Shaping a minibinder for a peptidyl-prolyl cis-trans isomerase

This site on a peptidyl-prolyl cis-trans isomerase combines an acidic stretch with an exposed strand bearing both oily and polar side chains. Charged and polar groups are comfortable in water, so a binder that covers them must compensate for the water it displaces.

The target sequence: MTIATGDSVSIEYTGRLEDGTVFDTSRESVAEETELADEQPDREFTPLTVEVGAGQVIDGLEDALIGMEPGDTPTVRIPPEKGYGEWSEERVRTFDPAELSQQLGDEQPEEGMFLQTQDGNLAEITEVTDEVIRVDFNPQLAGETLEFDIEVVSVAN

The starting 65-residue minibinder: MLKIDLRKMKEKERLVLKSKKGKIVYLYKTKIGDKVKYRLSFRDEKGKYKSLPISNAKYLILDFR

Folding the sequences together gives this model.
Amino acid sequence: MTIATGDSVSIEYTGRLEDGTVFDTSRESVAEETELADEQPDREFTPLTVEVGAGQVIDGLEDALIGMEPGDTPTVRIPPEKGYGEWSEERVRTFDPAELSQQLGDEQPEEGMFLQTQDGNLAEITEVTDEVIRVDFNPQLAGETLEFDIEVVSVAN
Amino acid sequence: MLKIDLRKMKEKERLVLKSKKGKIVYLYKTKIGDKVKYRLSFRDEKGKYKSLPISNAKYLILDFR
């Protein structure tokens, strides 16, 4: 049975950056070997269920799953535009220093300070001047080419 | 706001932070070679697990309510 849009699929995956760093995995053994299990103590490492075409995972992974069959174990390479996005200057925003300090509870903004956004993501203060502060709201893996080892465990619809 | 000085964490230290509303956030420090890394992990309001790497950081500001 070949995976198509609308199918529910179960996969094991391991995601790597170009330098070989494992940034995410569904496999408990990999998570233990790479310390991801220690870093994420409240997480269960089990196969991921994906509804293909529902936007539940990055576009590159959804595209790659089409045409695969249970038992397939491909490695796929996903460019930034199909991953977490290209890094974009449009997602770097500027703030008035006094206004940002007030929003931070009067903390002094500093370069290298990470702020948690309301949606739970992180933004980095990348530039502080007397006139403006720049904050980078790009996703943490923006600009990265990703490599996924995938195992298609099952397909259902 | 909660400000965390990431540089004061010990290697392999895990901080478990719990808000008054019961939200739990984990912050982990590791060192791979000469590189210091942090990871912030938690479940969002829908129960979805989120895990965010941080590197070359000095402070983390959390809106911990």

All structures here are computed, and each outcome reflects a rating of the predicted interface rather than a measurement. Each round makes substitutions in the best binder so far, called the parent, which is replaced only when a variant outranks it.

Q: Does isoleucine 61 to valine compromise binding relative to the parent?

A: No, predicted binding is about the same, and the parent stays. Valine is one carbon smaller but still rests against target Met113 and Leu115 and keeps the backbone hydrogen bonds to Phe114 and Gln116.

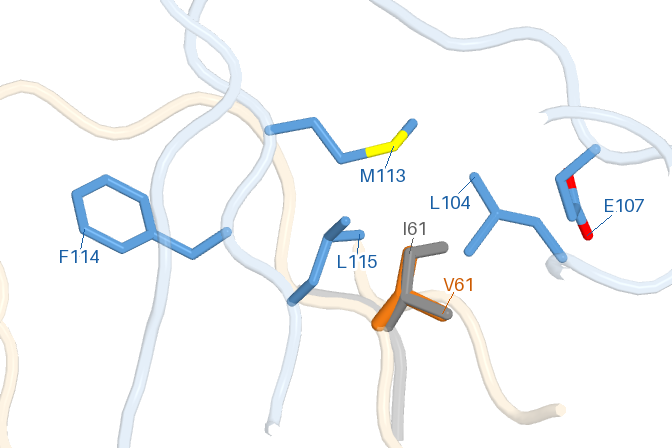
Isoleucine 61 (gray) to valine (orange), with target residues including Met113, Phe114 and Leu115 in blue. The close-ups each come from a single predicted structure, whose polar contacts are dashed; the text follows the consensus of the predictions, so the two can differ.

Q: Are methionine 1 to serine and leucine 62 to histidine together enhancing, neutral or detrimental?

A: Detrimental to predicted affinity. The parent's Met1 lies against target Leu104, and its Leu62 against target Gln116. Losing nonpolar packing may be the cause, but the variant cannot be placed reliably, so its contacts are unknown.

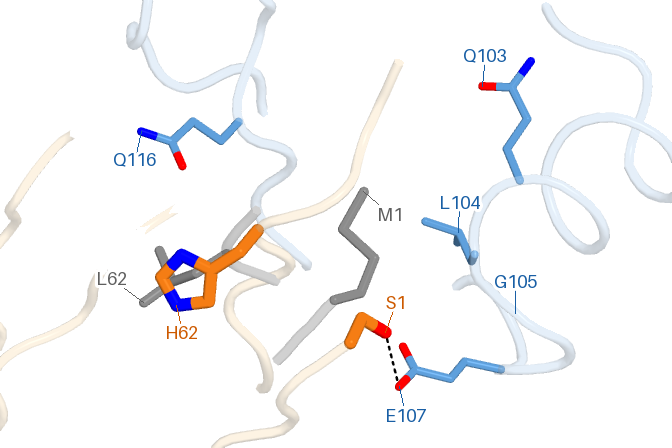
Methionine 1 to serine and leucine 62 to histidine, near target Leu104 and Gln116.

Q: What does tyrosine 59 to glutamate do to binding strength?

A: Predicted strength decreases. The tyrosine leans on target Glu110 and Met113 while its backbone pairs with Phe114. Glutamate might be repelled by target Glu110, though no trustworthy bound arrangement emerges to support this.

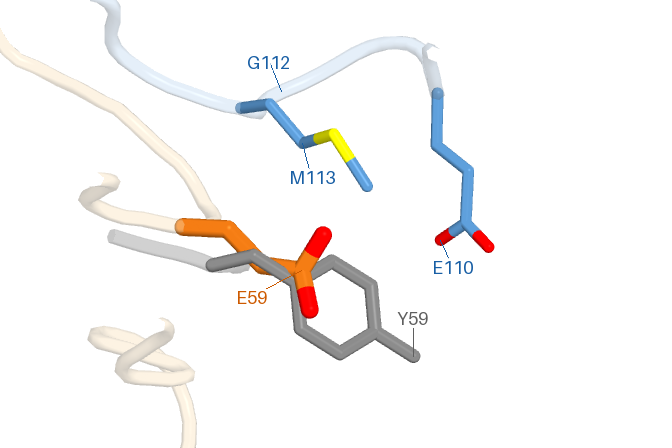
Tyrosine 59 to glutamate, near target Glu110, Gly112 and Met113.

Q: Do tyrosine 26 to glycine and leucine 62 to lysine compromise binding?

A: Yes, modelled binding suffers. Glycine removes a ring that meets target Pro41 and Asp42, and lysine replaces the leucine beside target Gln116. The variant's placement is uncertain, and neither substitution can be blamed alone.

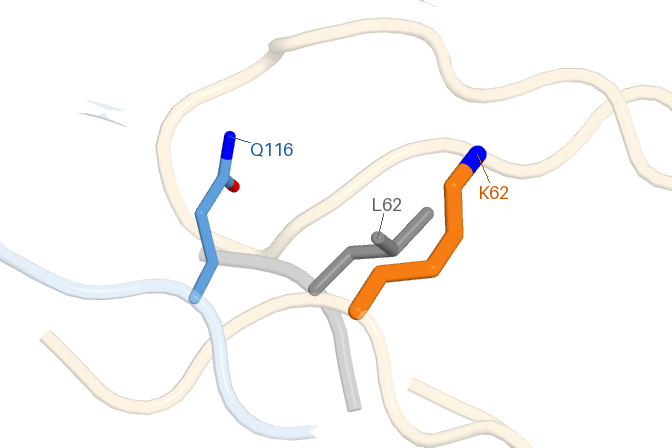
Leucine 62 to lysine, near target Gln116.

Q: Are lysine 23 to arginine and threonine 30 to lysine enhancing, neutral or detrimental?

A: Enhancing, by prediction, and both are carried forward. Binder position 30 trades a hydrogen bond to target Glu35 for packing and a salt bridge with Glu39, while position 23 has no stable contact before or after. A long, positive side chain plausibly suits this acidic patch, but the round does not separate the substitutions.

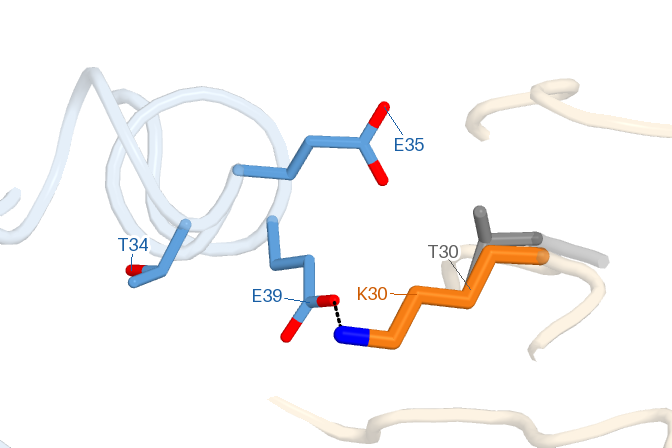
Threonine 30 to lysine, near target Thr34, Glu35 and Glu39.

Q: How does tyrosine 28 to histidine affect binding strength?

A: Computed strength increases, and histidine joins the parent. Tyrosine lies against target Asp38 and Glu39, whereas histidine contacts and hydrogen-bonds to Glu35 and Glu39. The smaller polar ring seems better placed to engage these acids. Elsewhere, binder Arg14 gains a salt bridge to target Asp38, while binder Lys12 and Lys30 lose theirs.

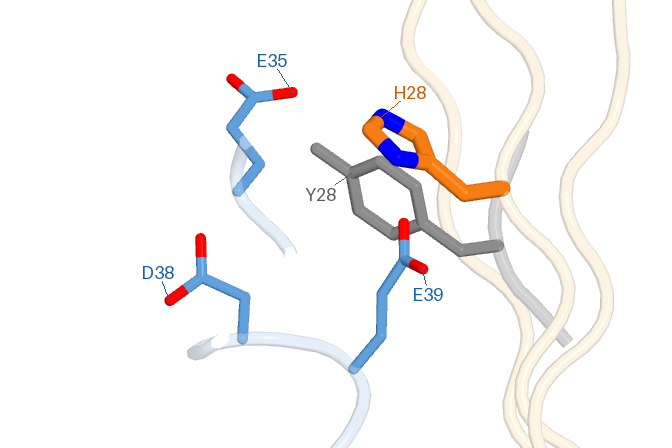
Tyrosine 28 to histidine, near target Glu35, Asp38 and Glu39.

Q: Do proline 53 to leucine and arginine 65 to glutamine compromise binding?

A: No, they are a predicted improvement, and both are kept. Proline contacts target Gln140 and Leu141, and arginine contacts target Phe95, Gln103 and Gln118. Their replacements only graze the target, so the local contacts do not explain the gain. Changes elsewhere may contribute, including a restored salt bridge from binder Lys30 to target Glu39.

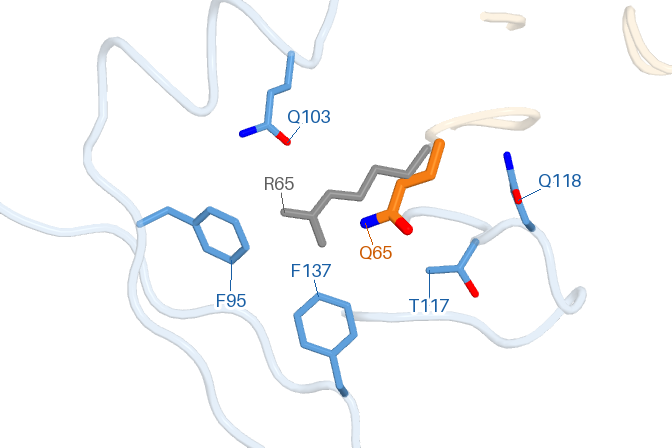
Arginine 65 to glutamine, near target Phe95, Gln103 and Gln118.

Q: Is leucine 52 to phenylalanine enhancing, neutral or detrimental?

A: Enhancing for modelled affinity, so this variant becomes the parent. Both side chains sit against target Asn121, Leu122 and Gln140, but the broader ring probably covers that surface better. Binder Lys30 also gains a salt bridge to target Glu35.

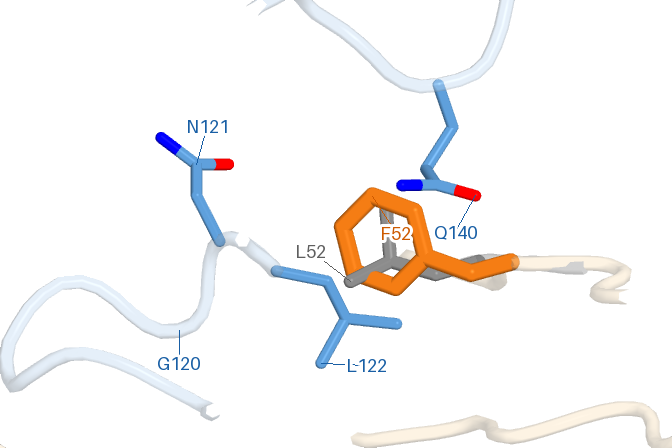
Leucine 52 to phenylalanine, near target Asn121, Leu122 and Gln140.

Q: What is the impact of phenylalanine 52 to lysine on binding strength?

A: Predicted strength drops sharply. Lysine still touches target Leu122 and Gln140, and hydrogen-bonds to Asn121 where the ring packs. That bond apparently cannot repay the cost of putting a charge where nonpolar side chains do better.

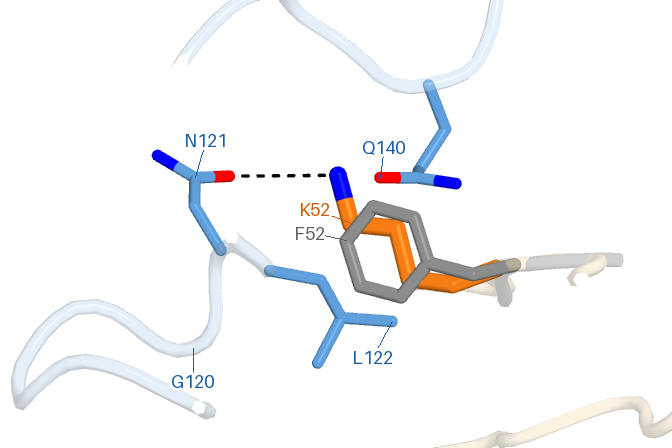
Phenylalanine 52 to lysine, near target Asn121, Leu122 and Gln140.

Q: Do phenylalanine 42 to leucine and tyrosine 49 to methionine compromise binding?

A: Yes, severely, in the prediction. Binder position 42 loses its contact with target Gly120. Position 49 keeps target Gln40 but gives up Arg43 and Pro41, including a hydrogen bond to the proline's backbone. Flat rings may fit these loops better, though their separate contributions are unknown.

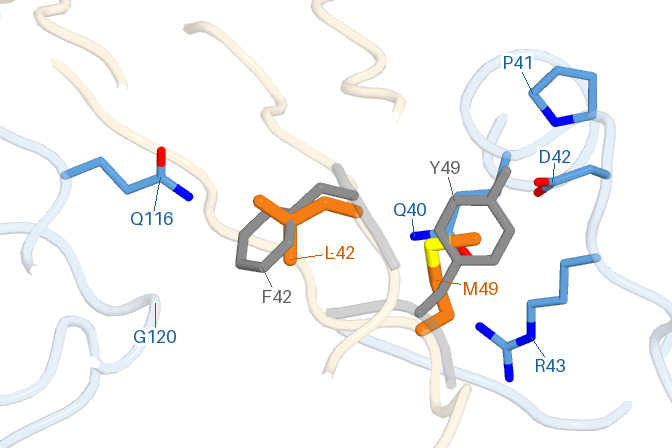
Phenylalanine 42 to leucine and tyrosine 49 to methionine, near target Gln40, Pro41, Arg43 and Gly120.

Q: Are valine 25 to threonine and arginine 39 to isoleucine enhancing, neutral or detrimental?

A: Detrimental to computed affinity. Threonine hydrogen-bonds to target Gln116, which valine only brushes. Isoleucine still touches target Glu39 but lacks arginine's salt bridge to it and its hydrogen bond to the target's Val22 backbone. Those losses may outweigh the new bond.

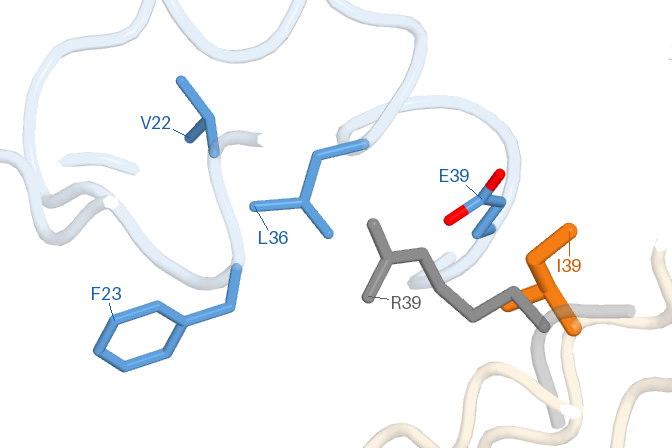
Arginine 39 to isoleucine, near target Val22, Leu36 and Glu39.

Q: What does serine 41 to histidine do to binding strength?

A: Modelled strength falls steeply. Serine fits against target Gln40, while histidine instead hydrogen-bonds to the backbone of target Glu39. Binder His28 loses its hold on target Glu35 and Glu39, suggesting that the bulkier residue disturbs the surrounding fit.

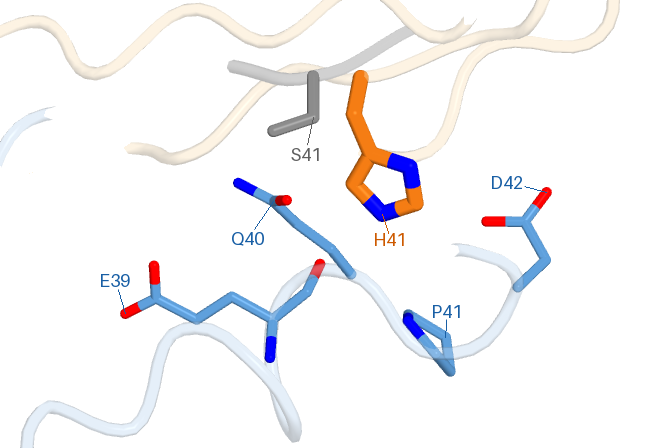
Serine 41 to histidine, near target Glu39 and Gln40.

Q: Does aspartate 63 to asparagine compromise binding?

A: Yes, binding is predicted to weaken. Aspartate scarcely reaches target Gln116, while asparagine bonds to it through its own backbone. However, neighbouring binder Phe64 loses contact with target Leu100 and Leu104, which is probably a poor exchange.

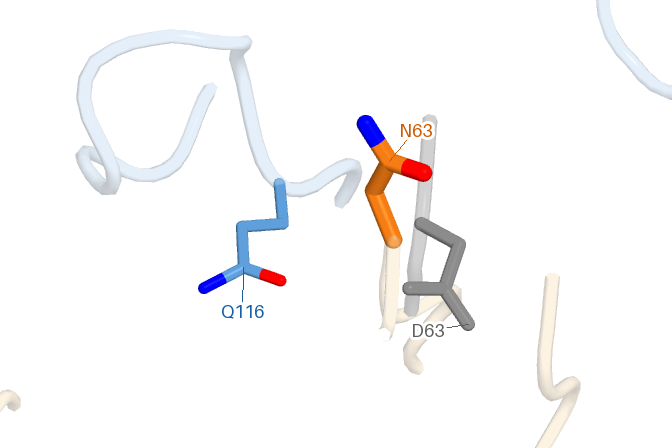
Aspartate 63 to asparagine, near target Gln116.

Q: Is histidine 28 to leucine enhancing, neutral or detrimental?

A: Detrimental to expected affinity. Leucine rests on target Glu39 but cannot hydrogen-bond to it as histidine does, and the contact with Glu35 disappears. Binder Lys30 also loses its salt bridge to target Glu39. Since tyrosine also ranks below histidine, this position seems to suit a compact hydrogen-bond donor.

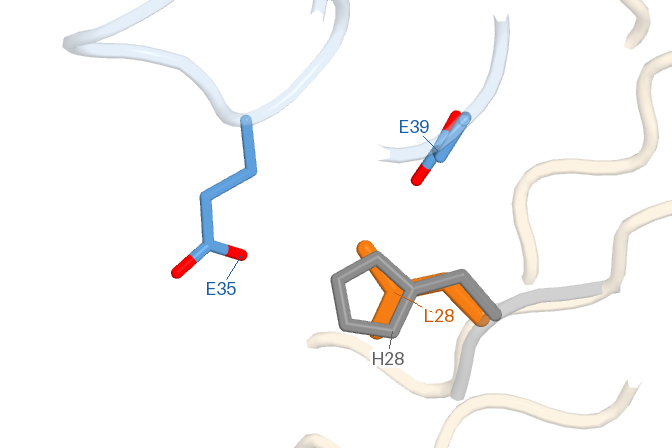
Histidine 28 to leucine, near target Glu35 and Glu39.

Q: How does leucine 53 to glycine affect binding strength?

A: Predicted strength decreases greatly. Leucine only skims target Thr21, and glycine adds a backbone hydrogen bond to target Gln140, so direct contacts do not explain this. Glycine may loosen the binder's strand, and binder His28, Lys30 and Arg39 all shed contacts.

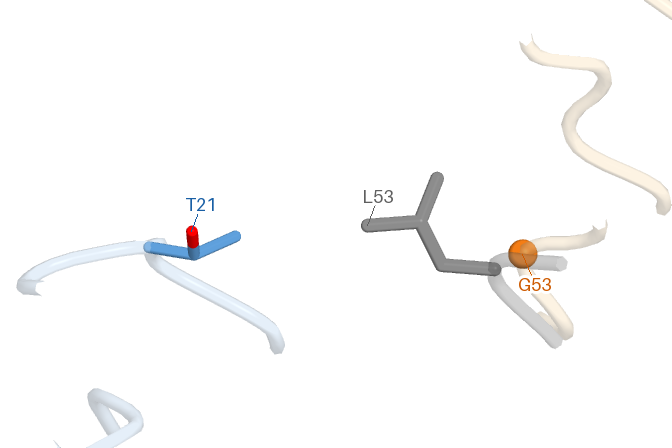
Leucine 53 to glycine, near target Thr21.

Q: Do lysine 30 to histidine and leucine 62 to tyrosine compromise binding?

A: Yes, computed binding is far weaker. Lysine forms salt bridges with target Glu35 and Glu39, which the shorter, mostly uncharged histidine hardly reaches. Tyrosine lies against target Gln116 as leucine does. Lost charge pairing is a likely cause, but the tyrosine may share the blame.

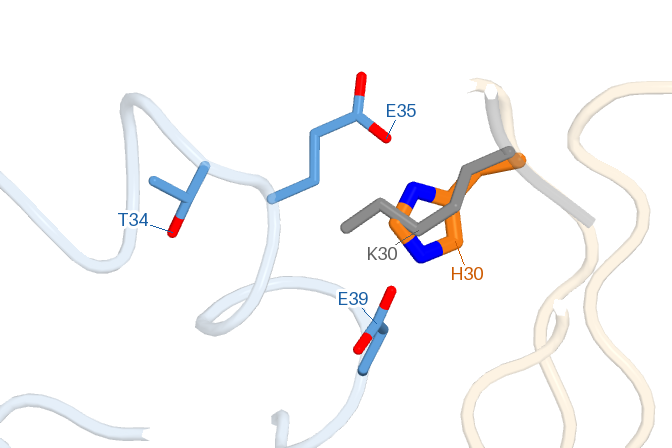
Lysine 30 to histidine, near target Thr34, Glu35 and Glu39.

Q: Is alanine 57 to threonine enhancing, neutral or detrimental?

A: Strongly detrimental, by prediction. Threonine keeps alanine's contact with target Phe114 and hydrogen-bonds to the backbone of Gly112, but binder Lys58 loses its own backbone bond to that glycine. The branched side chain may distort the start of the strand pairing.

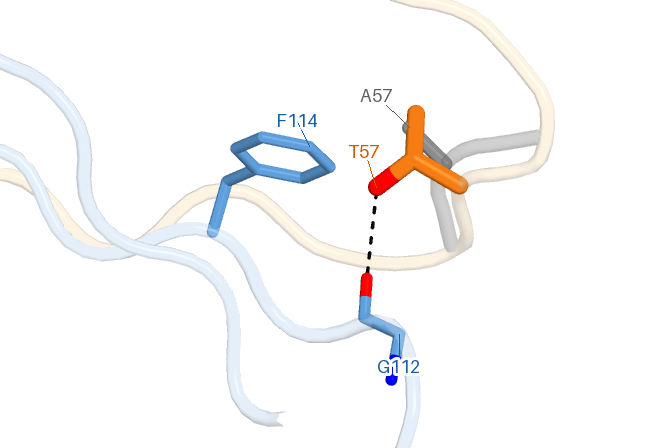
Alanine 57 to threonine, near target Gly112 and Phe114.

Q: What is the impact of lysine 30 to arginine and phenylalanine 64 to lysine on binding strength?

A: Modelled strength is much lower. Arginine keeps the salt bridge to target Glu39 but not the one to Glu35. At binder position 64, lysine gives up the ring's close packing with target Leu100, Leu104 and Leu115, along with the backbone bond to Gln116. A charge probably suits that oily patch poorly, though neither substitution is tested alone.

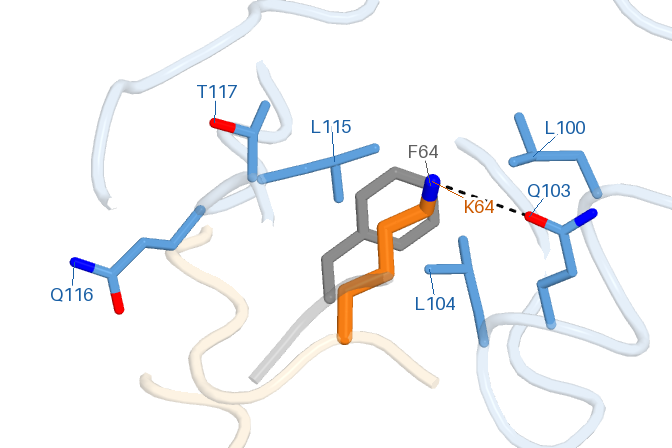
Phenylalanine 64 to lysine, near target Leu100, Leu104, Leu115 and Gln116.

The best design overall is the parent set in round eight, predicted to bind far better than the start. It carries Arg23, His28, Lys30, Phe52, Leu53 and Gln65.

Its sequence: MLKIDLRKMKEKERLVLKSKKGRIVYLHKKKIGDKVKYRLSFRDEKGKYKSFLISNAKYLILDFQ

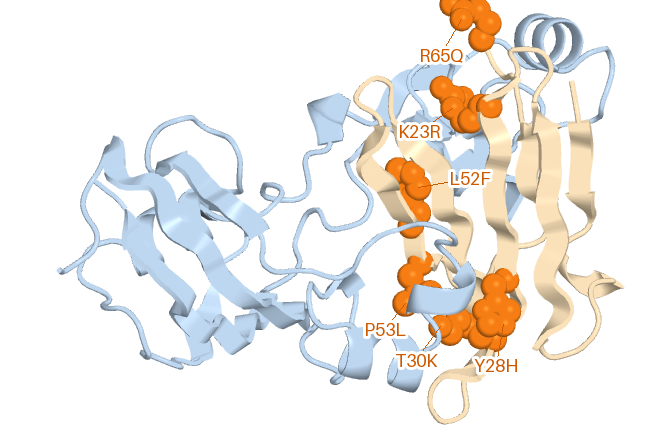
The whole final complex, with the target pale blue, the binder pale orange and side chains that differ from the start as orange spheres.

At the target's acidic stretch, the predictions favor positive charges and well-placed hydrogen-bond donors: binder His28, Lys30 and Arg39 around target Glu35 and Glu39, and binder Arg14 at target Asp38. Along the exposed strand, they favor intact backbone pairing between binder positions 58, 59, 61 and 64 and target Gly112, Phe114 and Gln116, with isoleucine or valine serving about equally at 61.

They also favor an aromatic ring at binder position 52, over target Leu122. Paired substitutions suggest the same at binder positions 42, 49 and 64, and tyrosine outranks glutamate at 59. The binder changes they disfavor are a charge in place of these rings, added bulk at Ser41 or Ala57, glycine at 53, and new hydrogen bonds that come at the expense of neighbouring contacts.